# A nanobody against a cytochrome c5 family protein

A methionine lies between two cysteines in a loop of the target, a cytochrome c5 family protein from Spongiibacter. The starting nanobody gathers around this greasy, flexible side chain. Every structure and binding outcome here is computed, and none is measured.

Target sequence: MKIWPIPVGVMLLWCAPFVGAETGKSGEEVYQAICQACHASGVGNAPVMGDPVAWSSRAEAGMEALYDHAINGLSDKGVMPPMGMCMQCSEEEVKAAVDYILEQSR

Starting binder sequence: QVQLVESGGGLVQPGGSLRLSCAASGSISIILGMGWYRQAPGEQRESVASMYASGYTEYADSVKGRFTISRDNAKNTVALQMNSLKPEDTAVYYCHAFILDDGDIREYWGQGTQVTVSS

Here is the predicted structure of the unmutated complex.
Amino acid sequence: MKIWPIPVGVMLLWCAPFVGAETGKSGEEVYQAICQACHASGVGNAPVMGDPVAWSSRAEAGMEALYDHAINGLSDKGVMPPMGMCMQCSEEEVKAAVDYILEQSR
Amino acid sequence: QVQLVESGGGLVQPGGSLRLSCAASGSISIILGMGWYRQAPGEQRESVASMYASGYTEYADSVKGRFTISRDNAKNTVALQMNSLKPEDTAVYYCHAFILDDGDIREYWGQGTQVTVSS
Repeated sequence: MKIWPIPVGVMLLWCAPFVGAETGKSGEEVYQAICQACHASGVGNAPVMGDPVAWSSRAEAGMEALYDHAINGLSDKGVMPPMGMCMQCSEEEVKAAVDYILEQSR
Repeated sequence: QVQLVESGGGLVQPGGSLRLSCAASGSISIILGMGWYRQAPGEQRESVASMYASGYTEYADSVKGRFTISRDNAKNTVALQMNSLKPEDTAVYYCHAFILDDGDIREYWGQGTQVTVSS
């Protein structure tokens, strides 16, 4: 016997793996703790969160490029430090912060 | 020109304590973050503790509960209180900072201070 499915979509369960639930910080938490120092008001010529023109033009290169720039930094073309200055973040936490910024900048 | 100066390293027995201090001096605009890294011989440099302009602090798992980073904003100084020291904490400890300097975010490193935990 077996059950049937999960309810659709449900994955919802995305619950996703509560197993990963202890990775720590959400994208919003990382942003508020660290990234906002530059991205809230444009310090260091950072593109400001909430500015759809600034972020749409940068997103044209694709999400992988945005993640790569956040993780590895942009020393040649700007002043974005590796990992966005987060000294204890995982790459997943940094990507979540990128997603949060883009979501708030539509 | 910004300079970071560490102090407070030394030799201590296991279970002992040390307090490291780092002062940033020079033409300082905005300190975006300060913290401590360490490097043991033959190992990669690793982040130990950091404090950001927001006041948020982070610690490596291996030091949580034993080390405390603190800040004196009036003096542009951070300190690392290290308690319950273990031999595996033996390393050169480096002060590190991200500072907005003339429109750029720049990294600065101290010279390092040796911490040795040995019975």

Numbering runs sequentially along each chain, without an antibody scheme. The methionine is the target's Met87. The binder's CDR2 covers its loop and the helix carrying target Ala33 and Ile34, while CDR1 and CDR3 reach target Val43, Pro81 and Met85.

Each candidate mutates the binder and is compared with the reference, the best design so far.

## CDR2 and the methionine loop

Would M34I, Y52N, G103D and R106G together change predicted binding? Yes, it weakens, and the reference stays. Binder Tyr52 rests against target Ile34, Cys86 and Met87 and hydrogen-bonds to the backbone of Met85 and Met87; the other mutated residues contribute little contact. The candidate cannot be placed reliably, so losing the tyrosine's reach is only a plausible cause.

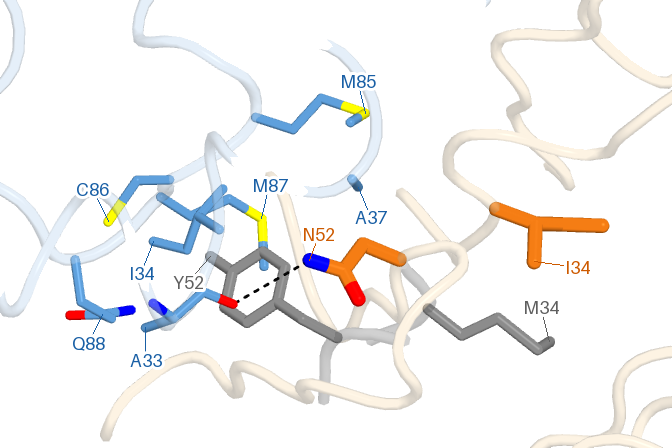
Y52N and M34I near target Ile34, Met85 and Met87, with old side chains gray, new ones orange and target residues blue. Here and below, any dashes link polar atoms that lie close in one sampled model; the text counts only contacts that most of the models share.

True or false: with S50R, Y52Q and D104R, predicted binding falls? False; it is far stronger, and this candidate becomes the reference. Binder Arg50 keeps serine's contact with target Met87 and adds a hydrogen bond to the Met85 backbone. Binder Gln52 retains tyrosine's contacts with target Ile34 and the Met85 backbone, while Arg104 trades contact with target Val79 for a bond to the Lys77 backbone. Binder Glu58 loses its salt bridge to target Lys25 but gains contacts with Cys86 and the Met87 backbone. Long hydrogen-bond donors seem to suit these loops, though no single mutation can take the credit.

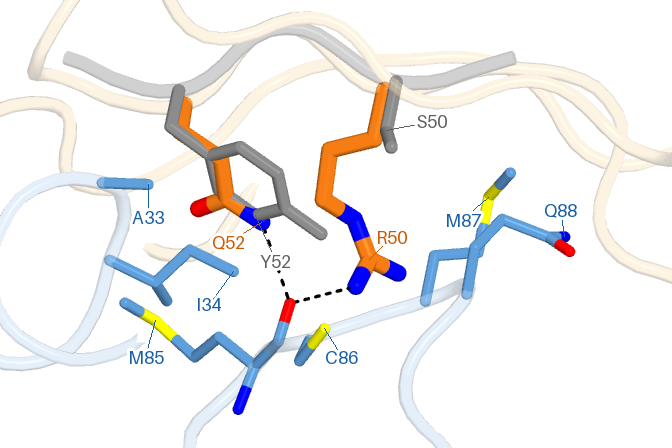
Y52Q and S50R beside target Ile34, Met85 and Met87.

Is the Y59R candidate a weaker or stronger partner in the model? Apparently neither, so the reference stands. Binder Tyr59 makes a backbone hydrogen bond to target Gln88, which Arg59 only grazes. That bond seems to matter little.

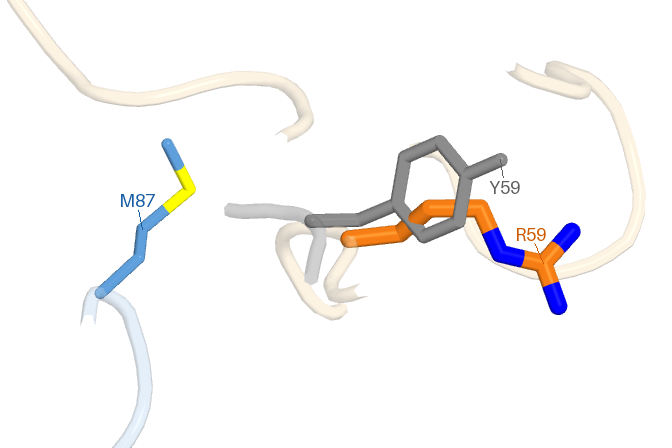
Y59R near target Met87.

What is the expected outcome of I30F, Y56I, F98Y and G103S? Binding is likely impaired, and none is kept. Binder position 30 loses its faint touch on target Val43, and Ile56 keeps target Ala33 but gives up the tyrosine's contact with Ile34. Binder Tyr98 still meets target Pro81 and Met85, and position 103 remains peripheral. Thinner coverage of the helix may explain the loss.

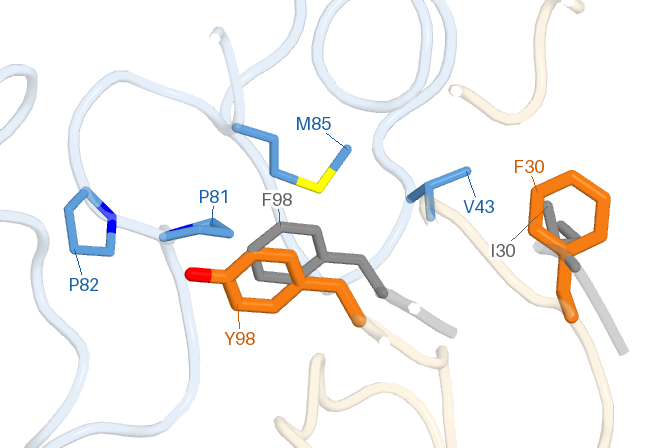
F98Y and I30F with target Val43, Pro81 and Met85.

What verdict does R50H earn? Unfavourable; predicted binding goes down, and arginine stays. Binder His50 still leans on target Met87 but loses the hydrogen bond to the Met85 backbone. Histidine is probably too short to reach it, which suggests that arginine supplies more than bulk.

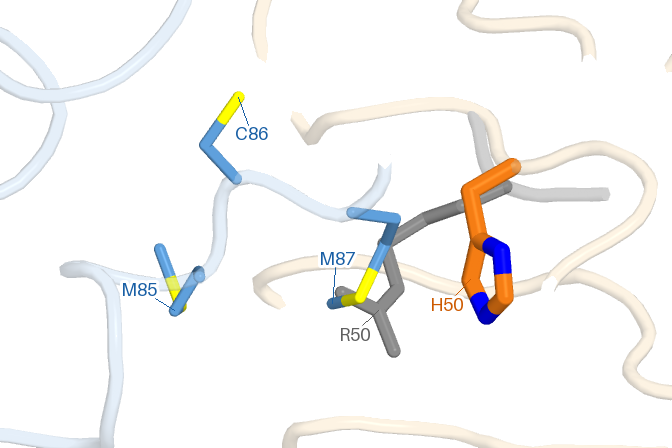
R50H beside target Met85, Cys86 and Met87.

## CDR3 and the CDR2 contacts

Would F98Y alone alter modelled binding? Yes, it is stronger, giving a new reference. Both rings at binder position 98 lie against target Pro81 and Met85, and the added hydroxyl shows no new bond, so the contacts do not explain the gain. The earlier candidate containing F98Y probably suffered from its other mutations.

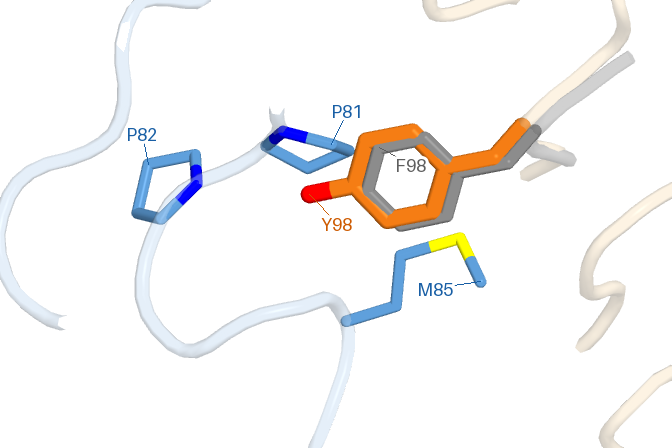
F98Y beside target Pro81, Pro82 and Met85.

True or false: R50D, Y59F, G103I and R104L together lower predicted binding? True, and by a lot; all are dropped. Binder Asp50 still touches target Met87, but a carboxylate cannot donate arginine's hydrogen bond to the Met85 backbone. Binder Leu104 likewise loses the bond to target Lys77, while positions 59 and 103 stay marginal. Removing the arginine donors is the likeliest cause.

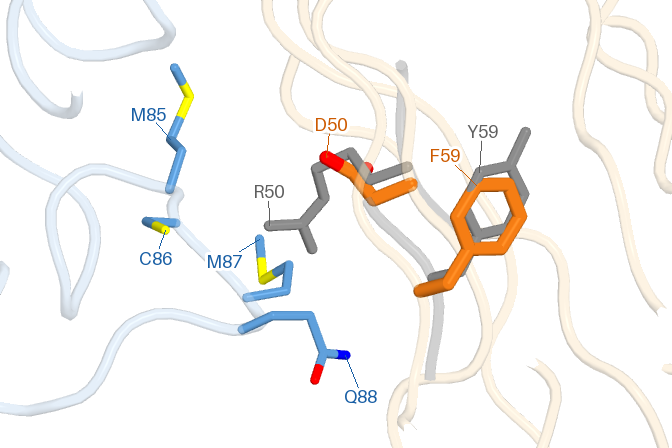
R50D and Y59F near target Met85, Met87 and Gln88.

Do Q52I, E58W, G103S and I105Y make a weaker or stronger predicted partner? Far weaker, it appears, and the reference holds. In the reference, binder Gln52 and Glu58 hydrogen-bond to the backbone of the target's methionine loop, and Ile105 sits on target Pro81 with a main-chain bond to Gly78. Isoleucine cannot copy glutamine's side-chain bond, and the aromatic rings may crowd the site. With no dependable model of the complex, these remain guesses.

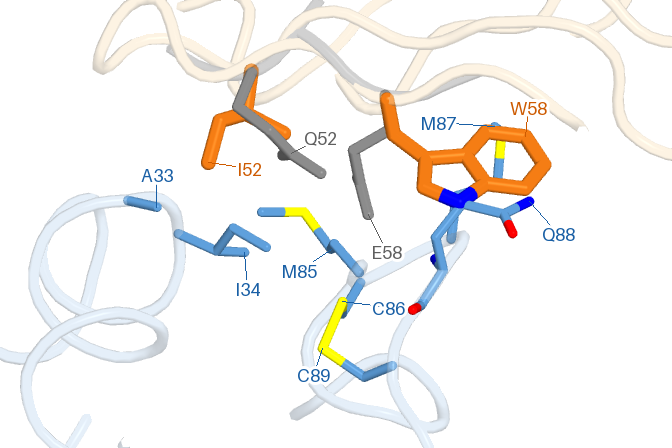
E58W and Q52I, overlaid on the reference pose, near target Ile34 and Met85 through Cys89.

## The helix and the Val43 edge

What should we expect from I30M, S54E and Y56E? Binding is likely much impaired, so the reference is unchanged. Binder Met30 loses isoleucine's hold on target Val43, Glu54 loses serine's hydrogen bond to the Ala33 backbone, and Glu56 no longer covers Ile34. Binder Arg50 also slips off target Met87. Carboxylates seem ill suited to this nonpolar patch of helix.

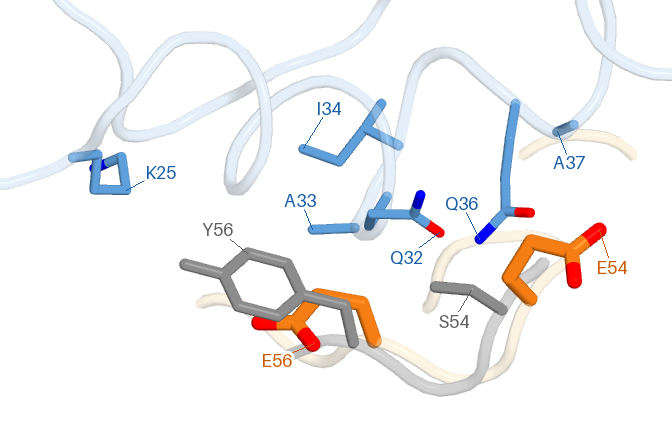
Y56E and S54E beside target Ala33, Ile34, Gln36 and Ala37.

How would you judge L32I, Y56M and L100R? Very unfavourable; computed binding drops sharply, and they are discarded. In the reference, binder Leu32 nestles against target Cys38 and Met85, Tyr56 covers Ala33 and Ile34, and Leu100 meets Val43. The candidate has no trustworthy pose, but reshaping these hydrophobic contacts while bringing a charge to the valine could well be costly.

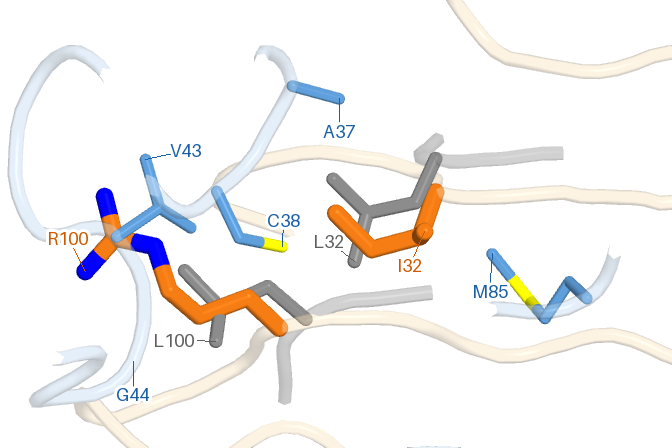
L32I and L100R near target Cys38, Val43 and Met85.

## Contacts across the three CDRs

Would E58N, R104S and I105F shift predicted binding? Yes, it is far weaker, and the reference remains. Binder Glu58 runs along target Cys86, Met87 and Gln88, Arg104 reaches the Lys77 backbone, and Ile105 rests on Pro81. The shorter asparagine and serine may fall short of their partners, though the new complex is too uncertain to show it.

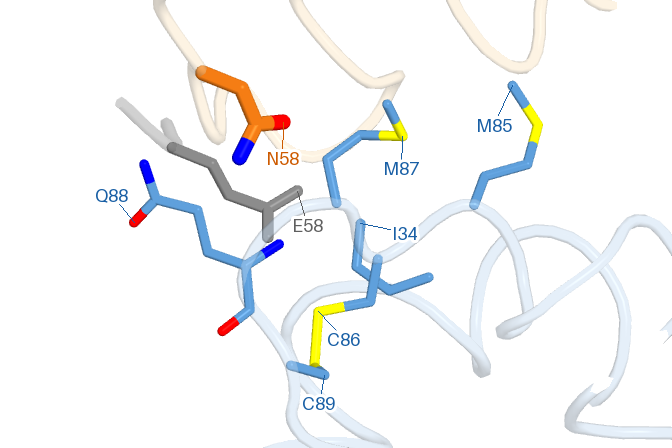
E58N near target Cys86, Met87 and Gln88.

True or false: L32I, R50Y, E58M and I105Q reduce modelled binding? True, greatly, and none carries forward. They replace binder Arg50 and Glu58, both bonded to the backbone of the target's methionine loop, along with the aliphatic residues against target Cys38 and Pro81. No convincing pose emerges, and the blame cannot be divided.

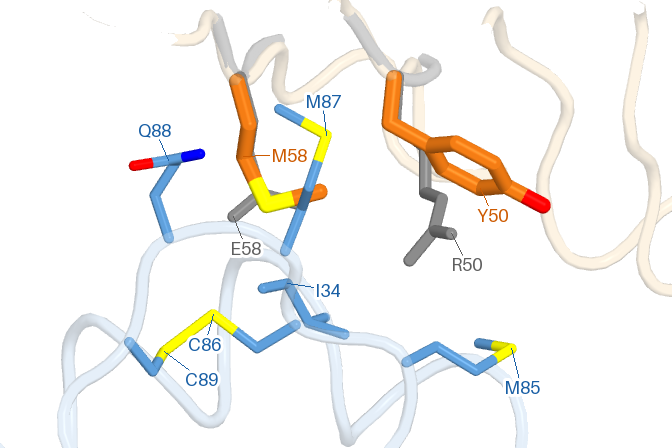
E58M and R50Y, overlaid on the reference pose, beside target Met85 through Cys89.

Is the candidate with L32G, S54G, Y98S and L100F predicted to be weaker or stronger? Much weaker, it appears, so it is set aside. The mutations strip away binder Leu32 and Tyr98, both against target Met85, remove the hydroxyl of Ser54 near target Ala33, and enlarge the residue facing Val43. The binder cannot be positioned with confidence; uncovering target Met85 is one reasonable explanation.

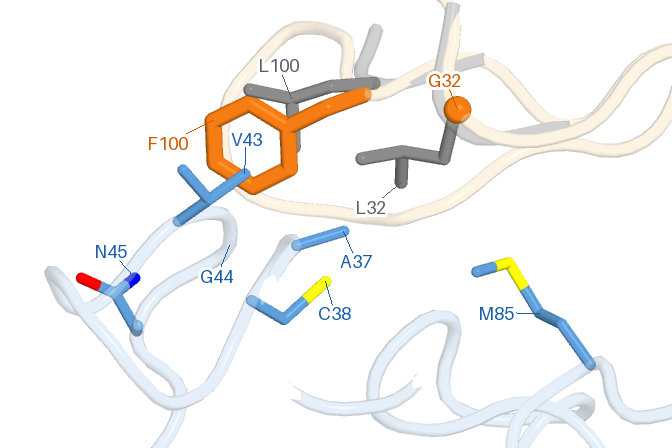
L100F and L32G, overlaid on the reference pose, near target Cys38, Val43 and Met85.

## The rim and the hydrophobic contacts

What outcome is expected from I30L? Binding is likely comparable, and the reference is retained. Binder Ile30 sits against target Val43, whereas leucine only brushes it. Close packing from this CDR1 position seems dispensable.

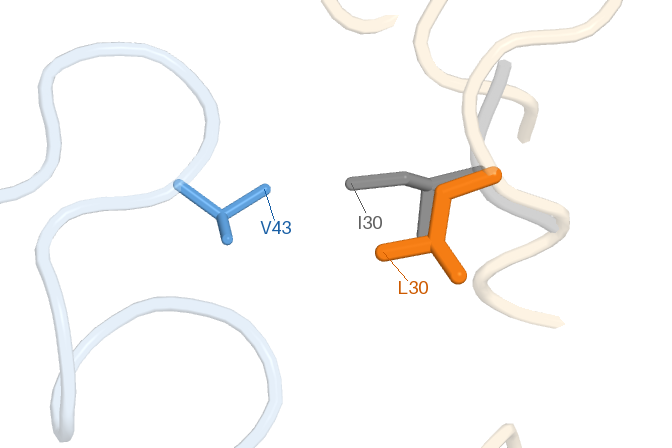
I30L beside target Val43.

What is the verdict on I30L, G33A, D101R and G103D together? Favourable; predicted binding goes up, and all pass into the new reference. Binder Leu30 loosens on target Val43, Ala33 of the binder newly skims target Met85, and Tyr59 regains its bond to target Gln88. Binder Asp103 stays at the fringe by target Gly44 and Asn45, and position 101 has no lasting contact before or after. These small shifts do not clearly account for the gain.

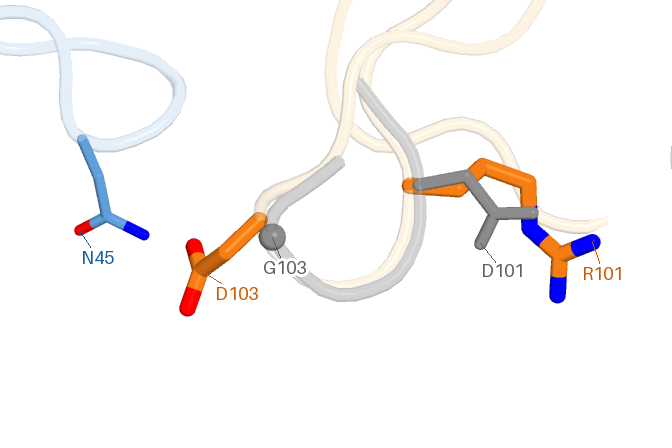
G103D and D101R near target Asn45.

Would L32F, Y56D and Y59F make a difference to computed binding? Yes, it is far weaker, so the reference stays. Binder Phe32 adds target Ala37 and Val43 to leucine's contacts, but Asp56 loses target Ile34 and Phe59 loses the bond to Gln88. The extra contact evidently guarantees nothing: the ring may crowd its niche, or the acid may clash with the nonpolar helix.

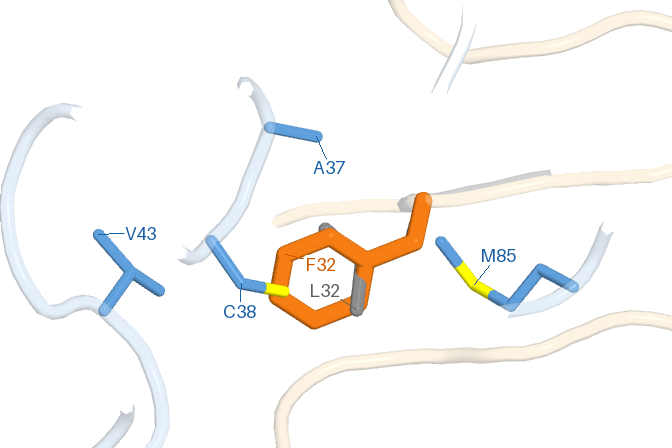
L32F among target Ala37, Cys38, Val43 and Met85.

True or false: Y56I alone lowers predicted binding? True, and tyrosine is kept. Binder Tyr56 spans target Ala33 and Ile34, while isoleucine reaches only Ala33. Being hydrophobic is apparently not enough without the ring's breadth.

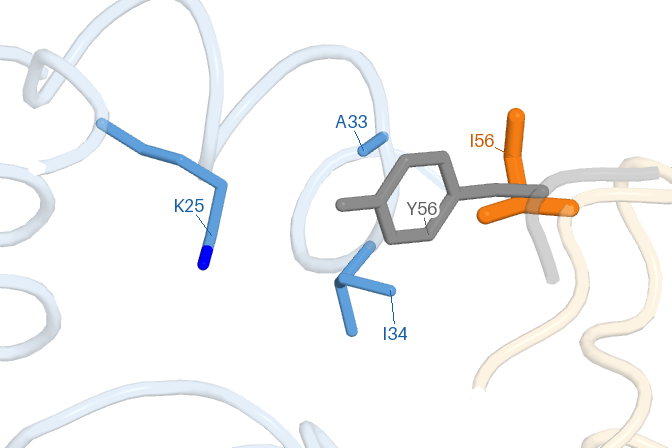
Y56I beside target Lys25, Ala33 and Ile34.

Does Y98L give a weaker or stronger partner in the model? Far weaker, it appears, and it is not adopted. Binder Tyr98 lies against target Pro81 and Met85, and with leucine no reliable pose is found. Proline and methionine both pair well with aromatic faces, which may be why phenylalanine and tyrosine fit here.

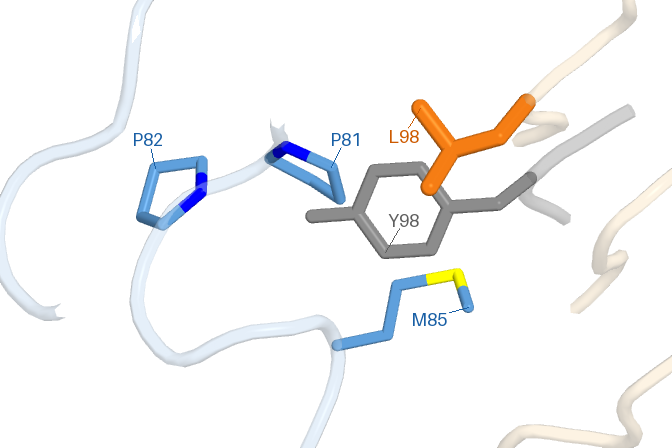
Y98L near target Pro81, Pro82 and Met85.

## What this target wants

The best design carries I30L, G33A, S50R, Y52Q, F98Y, D101R, G103D and D104R. It is predicted to bind far better than the start, with moderate confidence in the modelled interface.

Final binder sequence: QVQLVESGGGLVQPGGSLRLSCAASGSISLILAMGWYRQAPGEQRESVARMQASGYTEYADSVKGRFTISRDNAKNTVALQMNSLKPEDTAVYYCHAYILRDDRIREYWGQGTQVTVSS

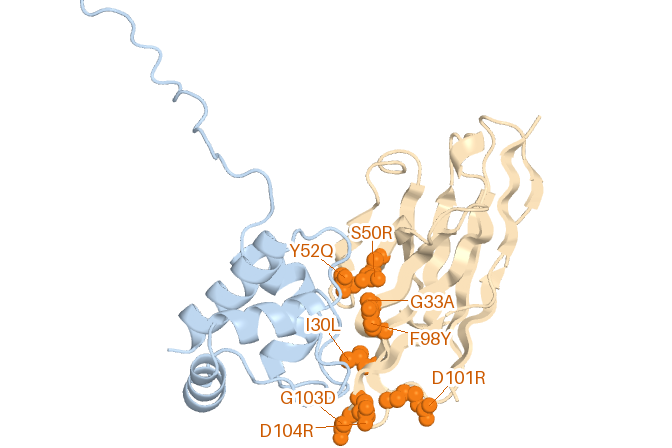
The final complex, with the target pale blue, the binder pale orange and side chains that differ from the start as orange spheres.

The predictions favor a long hydrogen-bond donor at binder position 50, where arginine lies against target Met87 and reaches the Met85 backbone. They also favor tyrosine at binder position 98, against target Pro81 and Met85, and at position 56, across Ala33 and Ile34. Single mutations support each of these choices.

The remaining preferences are less certain because they come from combined mutations. The models favor keeping binder Gln52 and Glu58 for bonds to the methionine loop's backbone, and the small Ser54 for the helix backbone. Aliphatic Leu32, Leu100 and Ile105 on the binder suit target Cys38, Val43 and Pro81, respectively. Binder positions 30 and 59 tolerate at least some change.

The predictions argue against shortening binder Arg50, replacing either tyrosine with an aliphatic residue, or placing acids against the target's Ala33 and Ile34 patch.